# Designing a minibinder for ribosomal protein bS6

The target is bS6, a protein of the bacterial small ribosomal subunit. The site spans one face of its β-sheet and adjoining loops, where nonpolar side chains lie among charged ones. All structures and binding outcomes here come from computation, and none is an experimental result.

Target sequence: MPLYETMLIARQDLSPAQVDELAAGYAKIITDGDGTVLKTDNWGLKTLGYRIQKNKKGHYVLFNFDTQSPALLEMERLMRLSEDVLRYISVKVDAFAVEEEEPETTDEKKEAA

Starting binder, an 84-residue helical protein: EEEPRKEFREFLERMKKAAAKLLENAEEFDDYEDLFDAIEKLIEAGRREFKKLYKKFDDREFAREAYIEFFELAIEAQDRVLRQ

Predicted starting complex, target first:
Amino acid sequence: MPLYETMLIARQDLSPAQVDELAAGYAKIITDGDGTVLKTDNWGLKTLGYRIQKNKKGHYVLFNFDTQSPALLEMERLMRLSEDVLRYISVKVDAFAVEEEEPETTDEKKEAA
Amino acid sequence: EEEPRKEFREFLERMKKAAAKLLENAEEFDDYEDLFDAIEKLIEAGRREFKKLYKKFDDREFAREAYIEFFELAIEAQDRVLRQ
Repeated sequence: MPLYETMLIARQDLSPAQVDELAAGYAKIITDGDGTVLKTDNWGLKTLGYRIQKNKKGHYVLFNFDTQSPALLEMERLMRLSEDVLRYISVKVDAFAVEEEEPETTDEKKEAA
Repeated sequence: EEEPRKEFREFLERMKKAAAKLLENAEEFDDYEDLFDAIEKLIEAGRREFKKLYKKFDDREFAREAYIEFFELAIEAQDRVLRQ
């Protein structure tokens, strides 16, 4: 199945608990579509850097998904409609940047014979 | 760490220029689907190169900031295609 890195930027006003609920809701969409959520990593409240000269902030959440595109597209559709999501993007990847030890590499040590 | 950070800034500039080149030549594409696909492939290729750079950063906070900069550059490139 394809691998994706998705970055979600949520409204500054949300509490940490609300951000966790928001992230869990999107992860559930992936699992409901028979995908796998390999990582949900809340990077916390950070200053928005993109085309903003004012010091505005957002909650950055990184997801690592192993999923087919229909589930990803449905999640993105809901993110697009949400009042709590400022920005999002998913990038199809061959290996995750943050995780060096992909399942593929882990399997090879077990087969040494 | 000076060299990984310099490589990253040079990488971002190369991506910005490549995206700008595609957008400047938008009329040469048969339709916007082809342009959007070209931008997506550029982002995917850049992400593979970014992964190699990300491993070189010692400072975890800088590495996250660099990834955010890459991510936001990718969003801007896609937004510009959609505004075409």

Substitutions are always in the binder, and each round is compared with the best design so far.

## Round 1

What follows from Lys52→Arg + Arg64→Lys + Tyr67→Gln? Lys52 has no stable target contact. Arg64 forms a salt bridge with target Asp41, Tyr67 hydrogen-bonds to target Glu5 and touches Leu62, and both rest on target Trp43.

Prediction: The calculation disfavors the set. Lys64 and Gln67 retain only target Trp43, and Arg52 stays free. Lost polar contacts may contribute, but the substitutions cannot be judged separately.

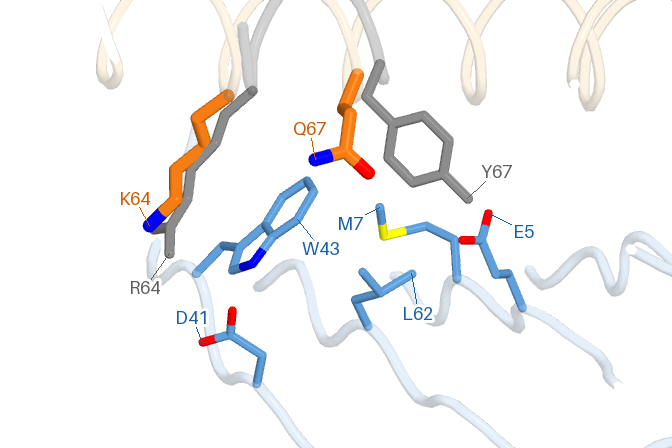
Tyr67→Gln and Arg64→Lys, with old side chains gray, new ones orange, and target residues including Glu5, Asp41 and Trp43 blue. Only one of the repeated predictions is pictured each time, with dashes for its possible hydrogen bonds; a bond that most other predictions lack is treated as absent in the text.

## Round 2

How does Lys16→Arg + Arg47→His fare? Lys16 makes no lasting contact. Arg47 pairs with target Glu5, hydrogen-bonds to the Ala95 backbone and touches Val91, Val93 and Ala97.

Prediction: It scores above the starting binder and is carried forward. His47 hydrogen-bonds to target Glu5 and meets Val93, while binder Arg48 gains a salt bridge to target Asp94. The compact ring may fit better, though Arg16, still without contacts, could also matter.

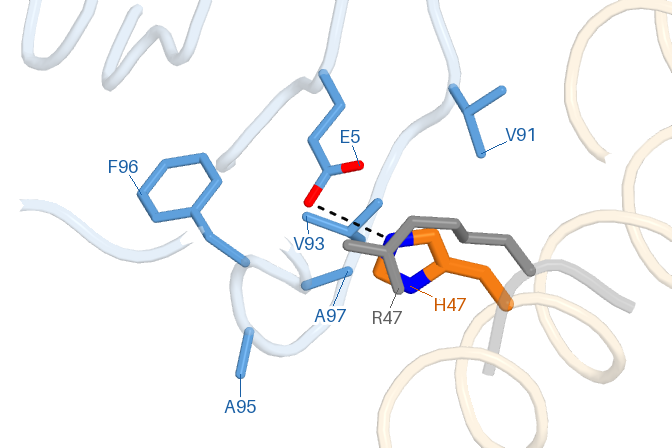
Arg47→His beside target Glu5, Val91, Val93 and Ala95.

## Round 3

What about Arg64→Leu + Ala74→Arg? Arg64 engages target Asp41 and Trp43, while Ala74 grazes target Ile89.

Prediction: The pair is strongly disfavored by the calculation. Leu64 keeps target Trp43 but loses Asp41, and Arg74 reaches target Ile89 and the Ser90 backbone. Position 64 may need polarity, or arginine may be awkward beside a nonpolar patch.

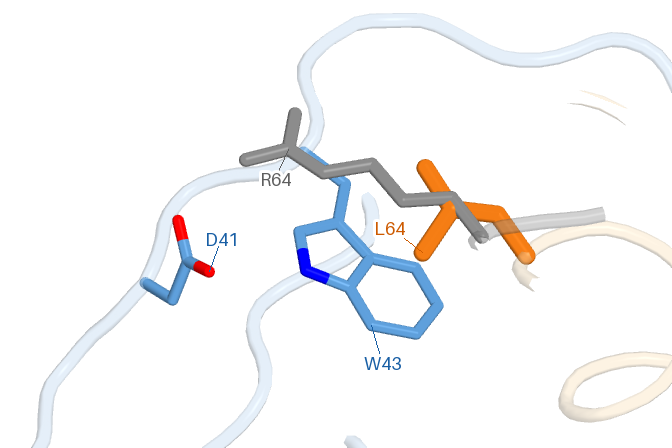
Arg64→Leu near target Asp41 and Trp43.

## Round 4

What is the effect of Glu44→Asp + Tyr54→Phe? Glu44 lies against target Lys92, and Tyr54 against target Ala97 and Val98.

Prediction: This variant scores far below the best design so far. The shorter Asp44 hardly reaches target Lys92, while Phe54 keeps the same partners. Such modest contact changes do not explain so large a drop.

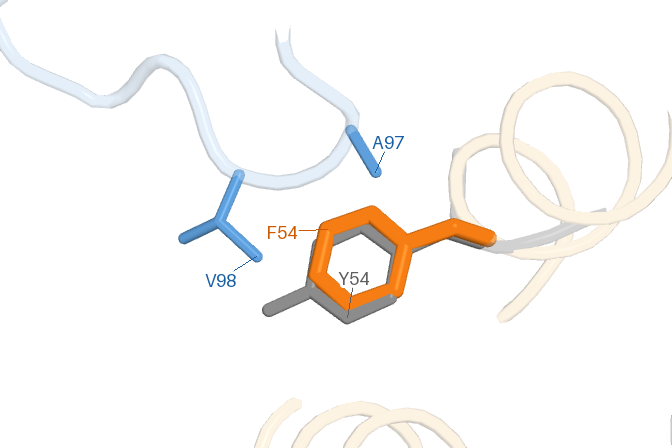
Tyr54→Phe beside target Ala97 and Val98.

## Round 5

How does Tyr54→Asn + Ala74→Arg compare? Tyr54 covers target Ala97 and Val98, and Ala74 just reaches target Ile89.

Prediction: The model makes binding less likely. Arg74 meets target Ile89, but Asn54 loses its hold, and binder Ile43 and His47 shed packing contacts. A small polar residue probably covers this loop poorly, though Arg74 may share responsibility.

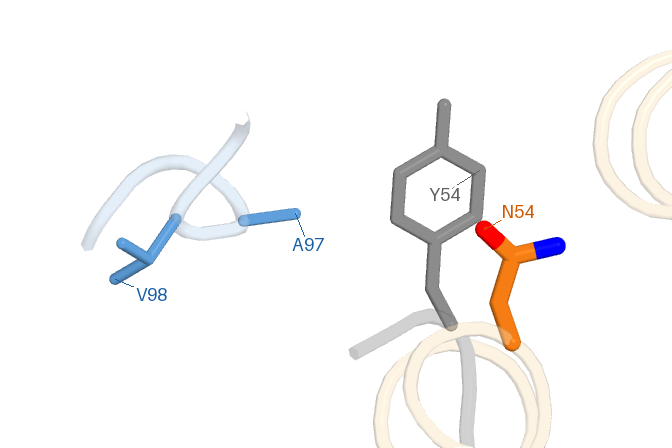
Tyr54→Asn near target Ala97 and Val98.

## Round 6

What does Tyr67→Arg + Ile68→Leu do? Tyr67 hydrogen-bonds to target Glu5 and touches Trp43, Leu62 and Val98. Ile68 meets target Trp43, Lys46 and Tyr60.

Prediction: The pair is predicted to be highly deleterious. Arg67 retains only target Leu62, forming no salt bridge with Glu5, and Leu68 trades target Lys46 for Met7. Losing a ring that combines packing with hydrogen bonding is a plausible cause.

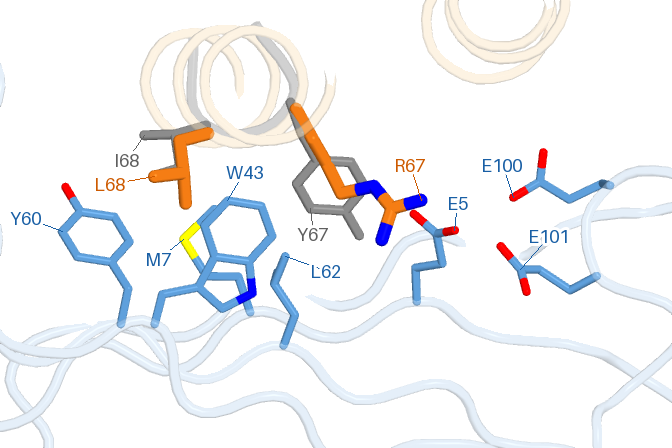
Tyr67→Arg and Ile68→Leu among target Glu5, Met7, Trp43, Tyr60 and Leu62.

## Round 7

Where does Tyr54→Phe + Tyr67→Phe + Ala74→Lys land? Tyr54 touches target Ala97 and Val98, Tyr67 hydrogen-bonds to target Glu5, and Ala74 brushes target Ile89.

Prediction: It scores below the best design so far. Phe54 loses target Ala97, and Lys74 meets target Ile89 and Val91. Phe67 packs more widely but cannot hydrogen-bond to target Glu5, and extra packing may not compensate.

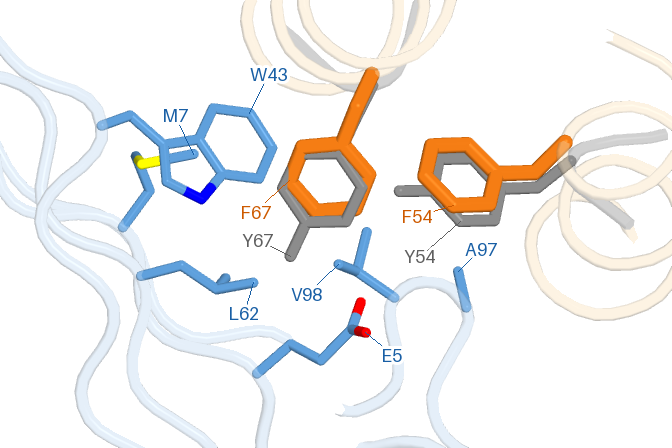
Tyr67→Phe and Tyr54→Phe with target Glu5, Trp43, Ala97 and Val98.

## Round 8

What happens with Ile43→Val + Tyr67→Phe + Ile68→Gly? Ile43 touches target Val91, Tyr67 bonds to target Glu5, and Ile68 sits against target Trp43, Lys46 and Tyr60.

Prediction: Binding is less likely, by the model. Val43 keeps its partner, Phe67 again lacks the hydrogen bond, and Gly68 scarcely reaches target Trp43. Glycine probably leaves a gap and may loosen the helix.

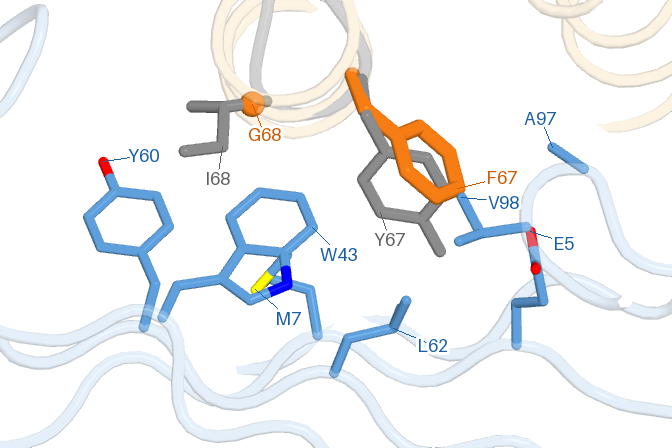
Tyr67→Phe and Ile68→Gly near target Glu5, Trp43 and Tyr60.

## Round 9

How does Glu44→Tyr fare? Glu44 rests against target Lys92.

Prediction: The substitution is predicted to be deleterious. Tyr44 only skims target Lys92, and binder Phe50 leaves target Ala97. In this setting, the ring seems to give up a complementary charge without gaining packing.

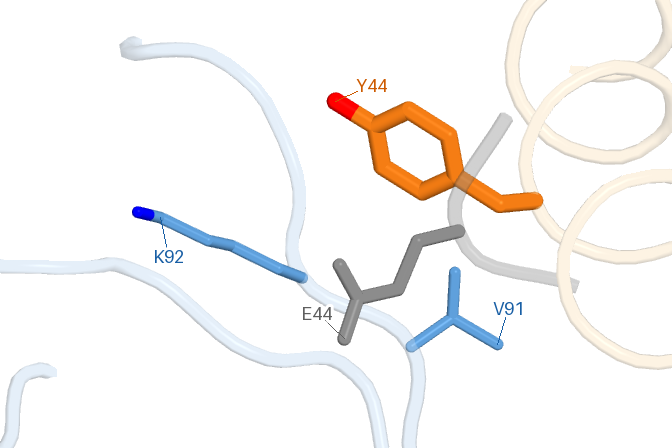
Glu44→Tyr beside target Val91 and Lys92.

## Round 10

What comes of Tyr67→His? Tyr67 hydrogen-bonds to target Glu5 and packs against it, Trp43, Leu62 and Val98.

Prediction: The calculation favors histidine, which is kept. His67 preserves the hydrogen bond and the packing on target Trp43 and Leu62. The glutamine, arginine and phenylalanine variants all lacked that bond, suggesting that it matters more than broad coverage.

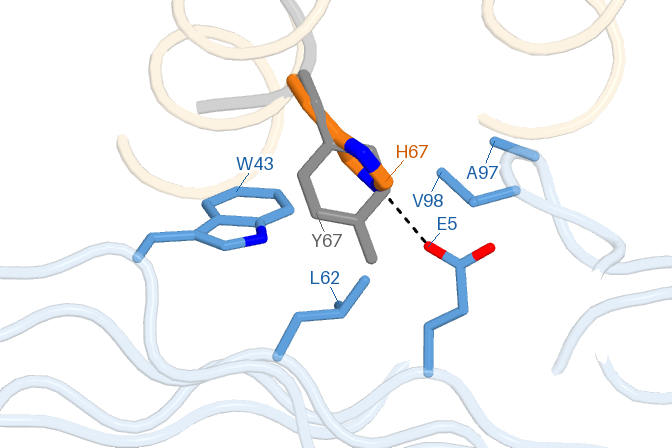
Tyr67→His with target Glu5, Trp43 and Leu62.

## Round 11

What does Ile75→Val change? Ile75 touches target Tyr50, Arg87 and Ile89.

Prediction: Valine scores below isoleucine. It keeps target Arg87 and Ile89 but loses Tyr50. The smaller side chain may fill this space less well.

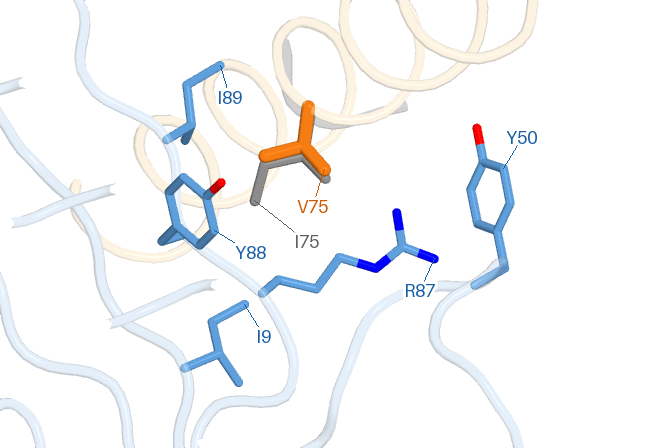
Ile75→Val near target Tyr50, Arg87 and Ile89.

## Round 12

How is Lys55→Ser + Arg60→Ser judged? Lys55 brushes target Glu99, and Arg60 has no consistent partner.

Prediction: The calculation disfavors the pair. Neither serine holds the target, and binder Phe50 and Lys51 lose target Ala97 and Ala95, respectively. Removing positive charge may weaken attraction to the target's acidic tail, but direct contacts explain little.

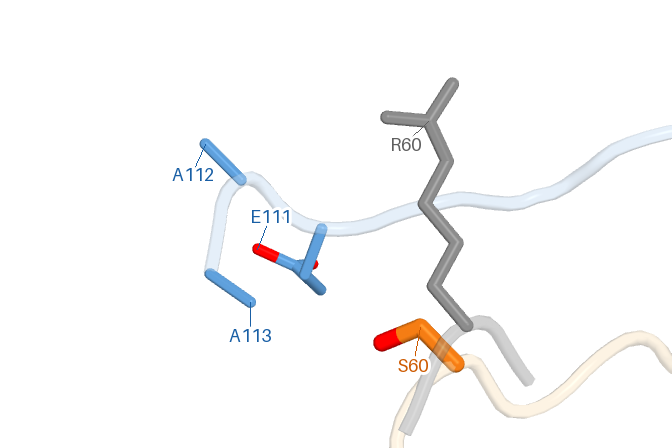
Arg60→Ser with target Glu111, Ala112 and Ala113.

## Round 13

What results from Phe71→Ala + Gln78→Leu? Phe71 touches target Glu5, Met7, Ile89 and Val91, while Gln78 meets target Ile89.

Prediction: The pair is predicted to be about neutral and is not kept. Ala71 retains only target Met7, and Leu78 grazes target Ile89. The contacts do not explain why so much lost packing is tolerated.

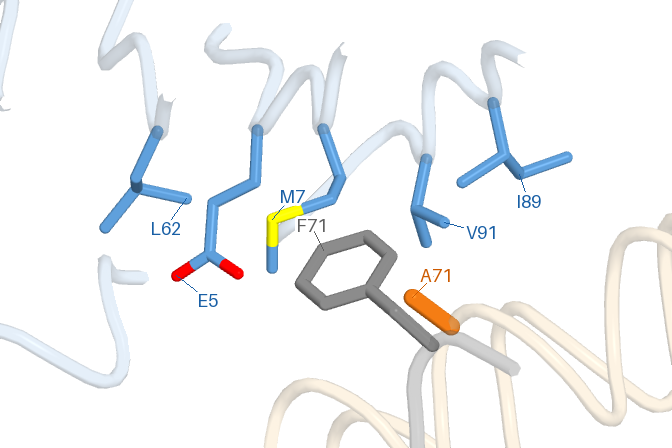
Phe71→Ala among target Glu5, Met7, Ile89 and Val91.

## Round 14

How does Glu44→Tyr + Ile75→Tyr perform? Glu44 touches target Lys92, and Ile75 meets target Tyr50, Arg87 and Ile89.

Prediction: The pair is more likely to bind, by the model, and is carried forward. Tyr44 now spans target Lys92, Val93 and Asp94. Tyr75 covers target Arg87 and Ile89, while binder Glu76 gains a hydrogen bond to target Tyr50. Since Tyr44 alone was disfavored earlier, its value probably depends on Tyr75 or the intervening His67.

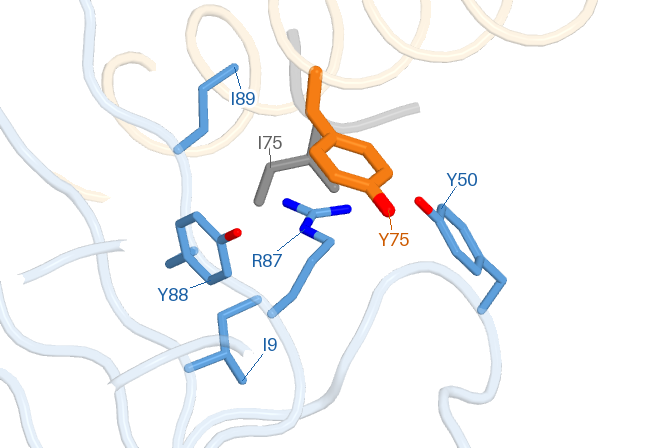
Ile75→Tyr beside target Tyr50, Arg87 and Ile89.

## Round 15

What about Glu1→Ser + Phe36→Leu + Arg64→Gln? Only Arg64 has stable target contacts, with Asp41 and Trp43.

Prediction: The set scores above the best design so far and replaces it. Ser1 and Leu36 remain out of contact. Gln64 keeps target Trp43 and exchanges the Asp41 salt bridge for a hydrogen bond to target Lys46. Neither lysine nor leucine gained such a partner, which may explain the difference, though no variant isolates glutamine.

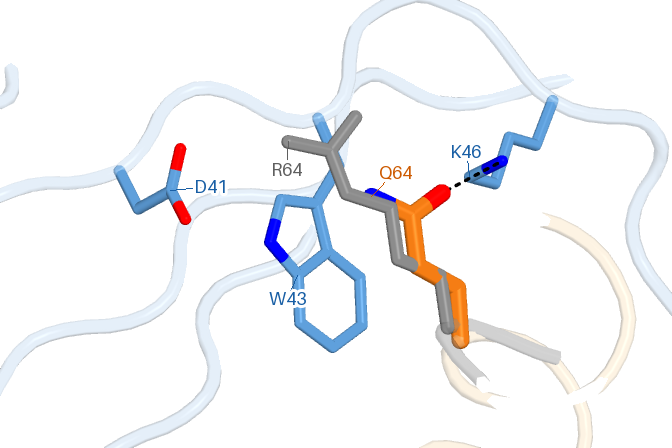
Arg64→Gln with target Asp41, Trp43 and Lys46.

## Round 16

What is the effect of Phe57→Tyr + Arg60→Tyr? Neither original residue touches the target consistently.

Prediction: The pair is predicted to be deleterious. Neither tyrosine finds a partner, so contacts offer no explanation. Both variants replacing binder Arg60 were disfavored, hinting at a role for its charge.

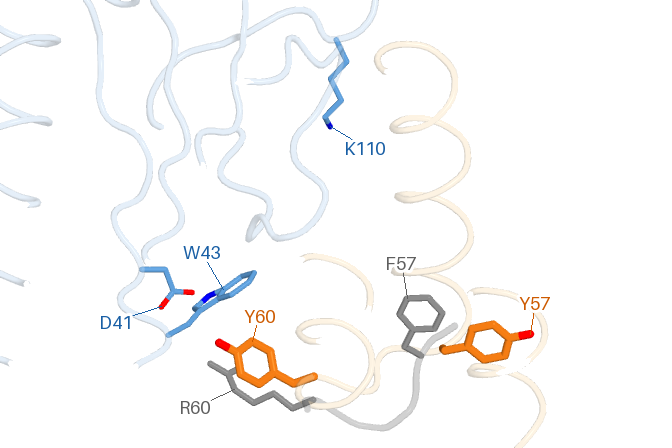
Arg60→Tyr and Phe57→Tyr with target Asp41, Trp43 and Lys110.

## Round 17

How does Lys51→Val compare? Lys51 lies along target Ala95 and Ala97.

Prediction: It scores about level, and lysine stays. Val51 keeps only target Ala97, while binder Tyr44 gains a hydrogen bond to target Asp94. Small losses and gains may cancel.

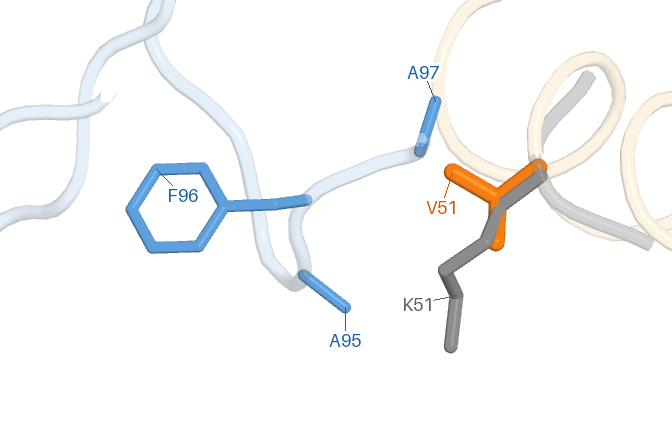
Lys51→Val beside target Ala95, Phe96 and Ala97.

## Round 18

What does Lys51→Val + Phe71→Leu do? Lys51 touches target Ala95 and Ala97, and Phe71 spans target Glu5, Thr6, Met7, Ile89 and Val91.

Prediction: The model makes this pair less likely to bind. Val51 again keeps target Ala97, and Leu71 loses target Thr6 and Ile89. Valine alone was neutral, which points to Leu71. However, alanine was tolerated in round 13, so size alone is an inadequate explanation.

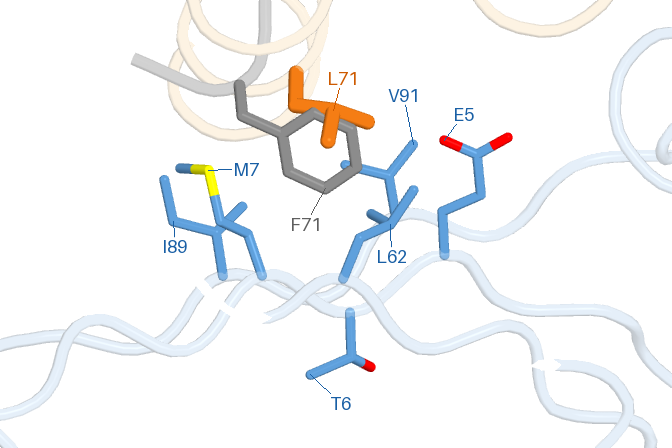
Phe71→Leu among target Glu5, Thr6, Met7, Ile89 and Val91.

## What the target wants

The best design overall comes from round 15 and includes the substitutions from rounds 2, 10 and 14. It scores far above the start, with a confidently predicted interface.

Final binder: SEEPRKEFREFLERMRKAAAKLLENAEEFDDYEDLLDAIEKLIYAGHREFKKLYKKFDDREFAQEAHIEFFELAYEAQDRVLRQ

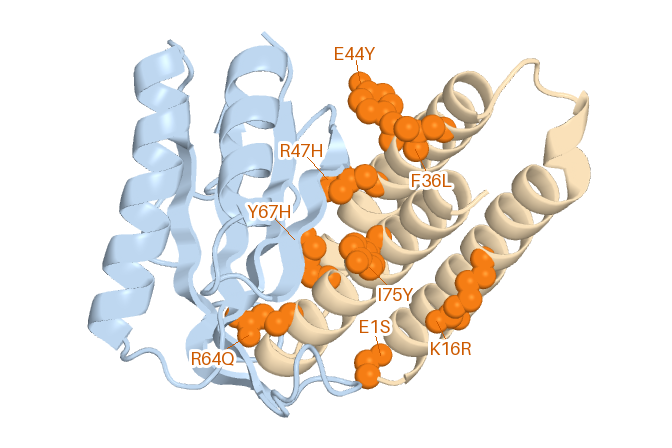
The final complex, with the target pale blue, the binder pale orange and side chains differing from the start as orange spheres.

The predictions favor compact hydrogen-bonding rings at binder positions 47 and 67, both engaging target Glu5. The evidence is clearest for His67, which was tested alone. Around them, they favor nonpolar coverage: binder Ile68 on target Met7, Trp43 and Tyr60, and binder Tyr54 on target Ala97 and Val98. Binder Phe71 covers the central sheet, although its necessity is uncertain.

At the edges, the favored combinations place binder Tyr44 along target Lys92 to Asp94, Tyr75 over target Arg87 and Ile89, and a neutral polar Gln64 beside target Lys46. Binder position 51 accepts lysine or valine.

The predictions argue against losing the hydrogen bond at binder position 67 or shrinking position 75. Long positive side chains at 74 and replacements of Tyr54, Arg60 or Ile68 also look unpromising, though each was tested only alongside other substitutions.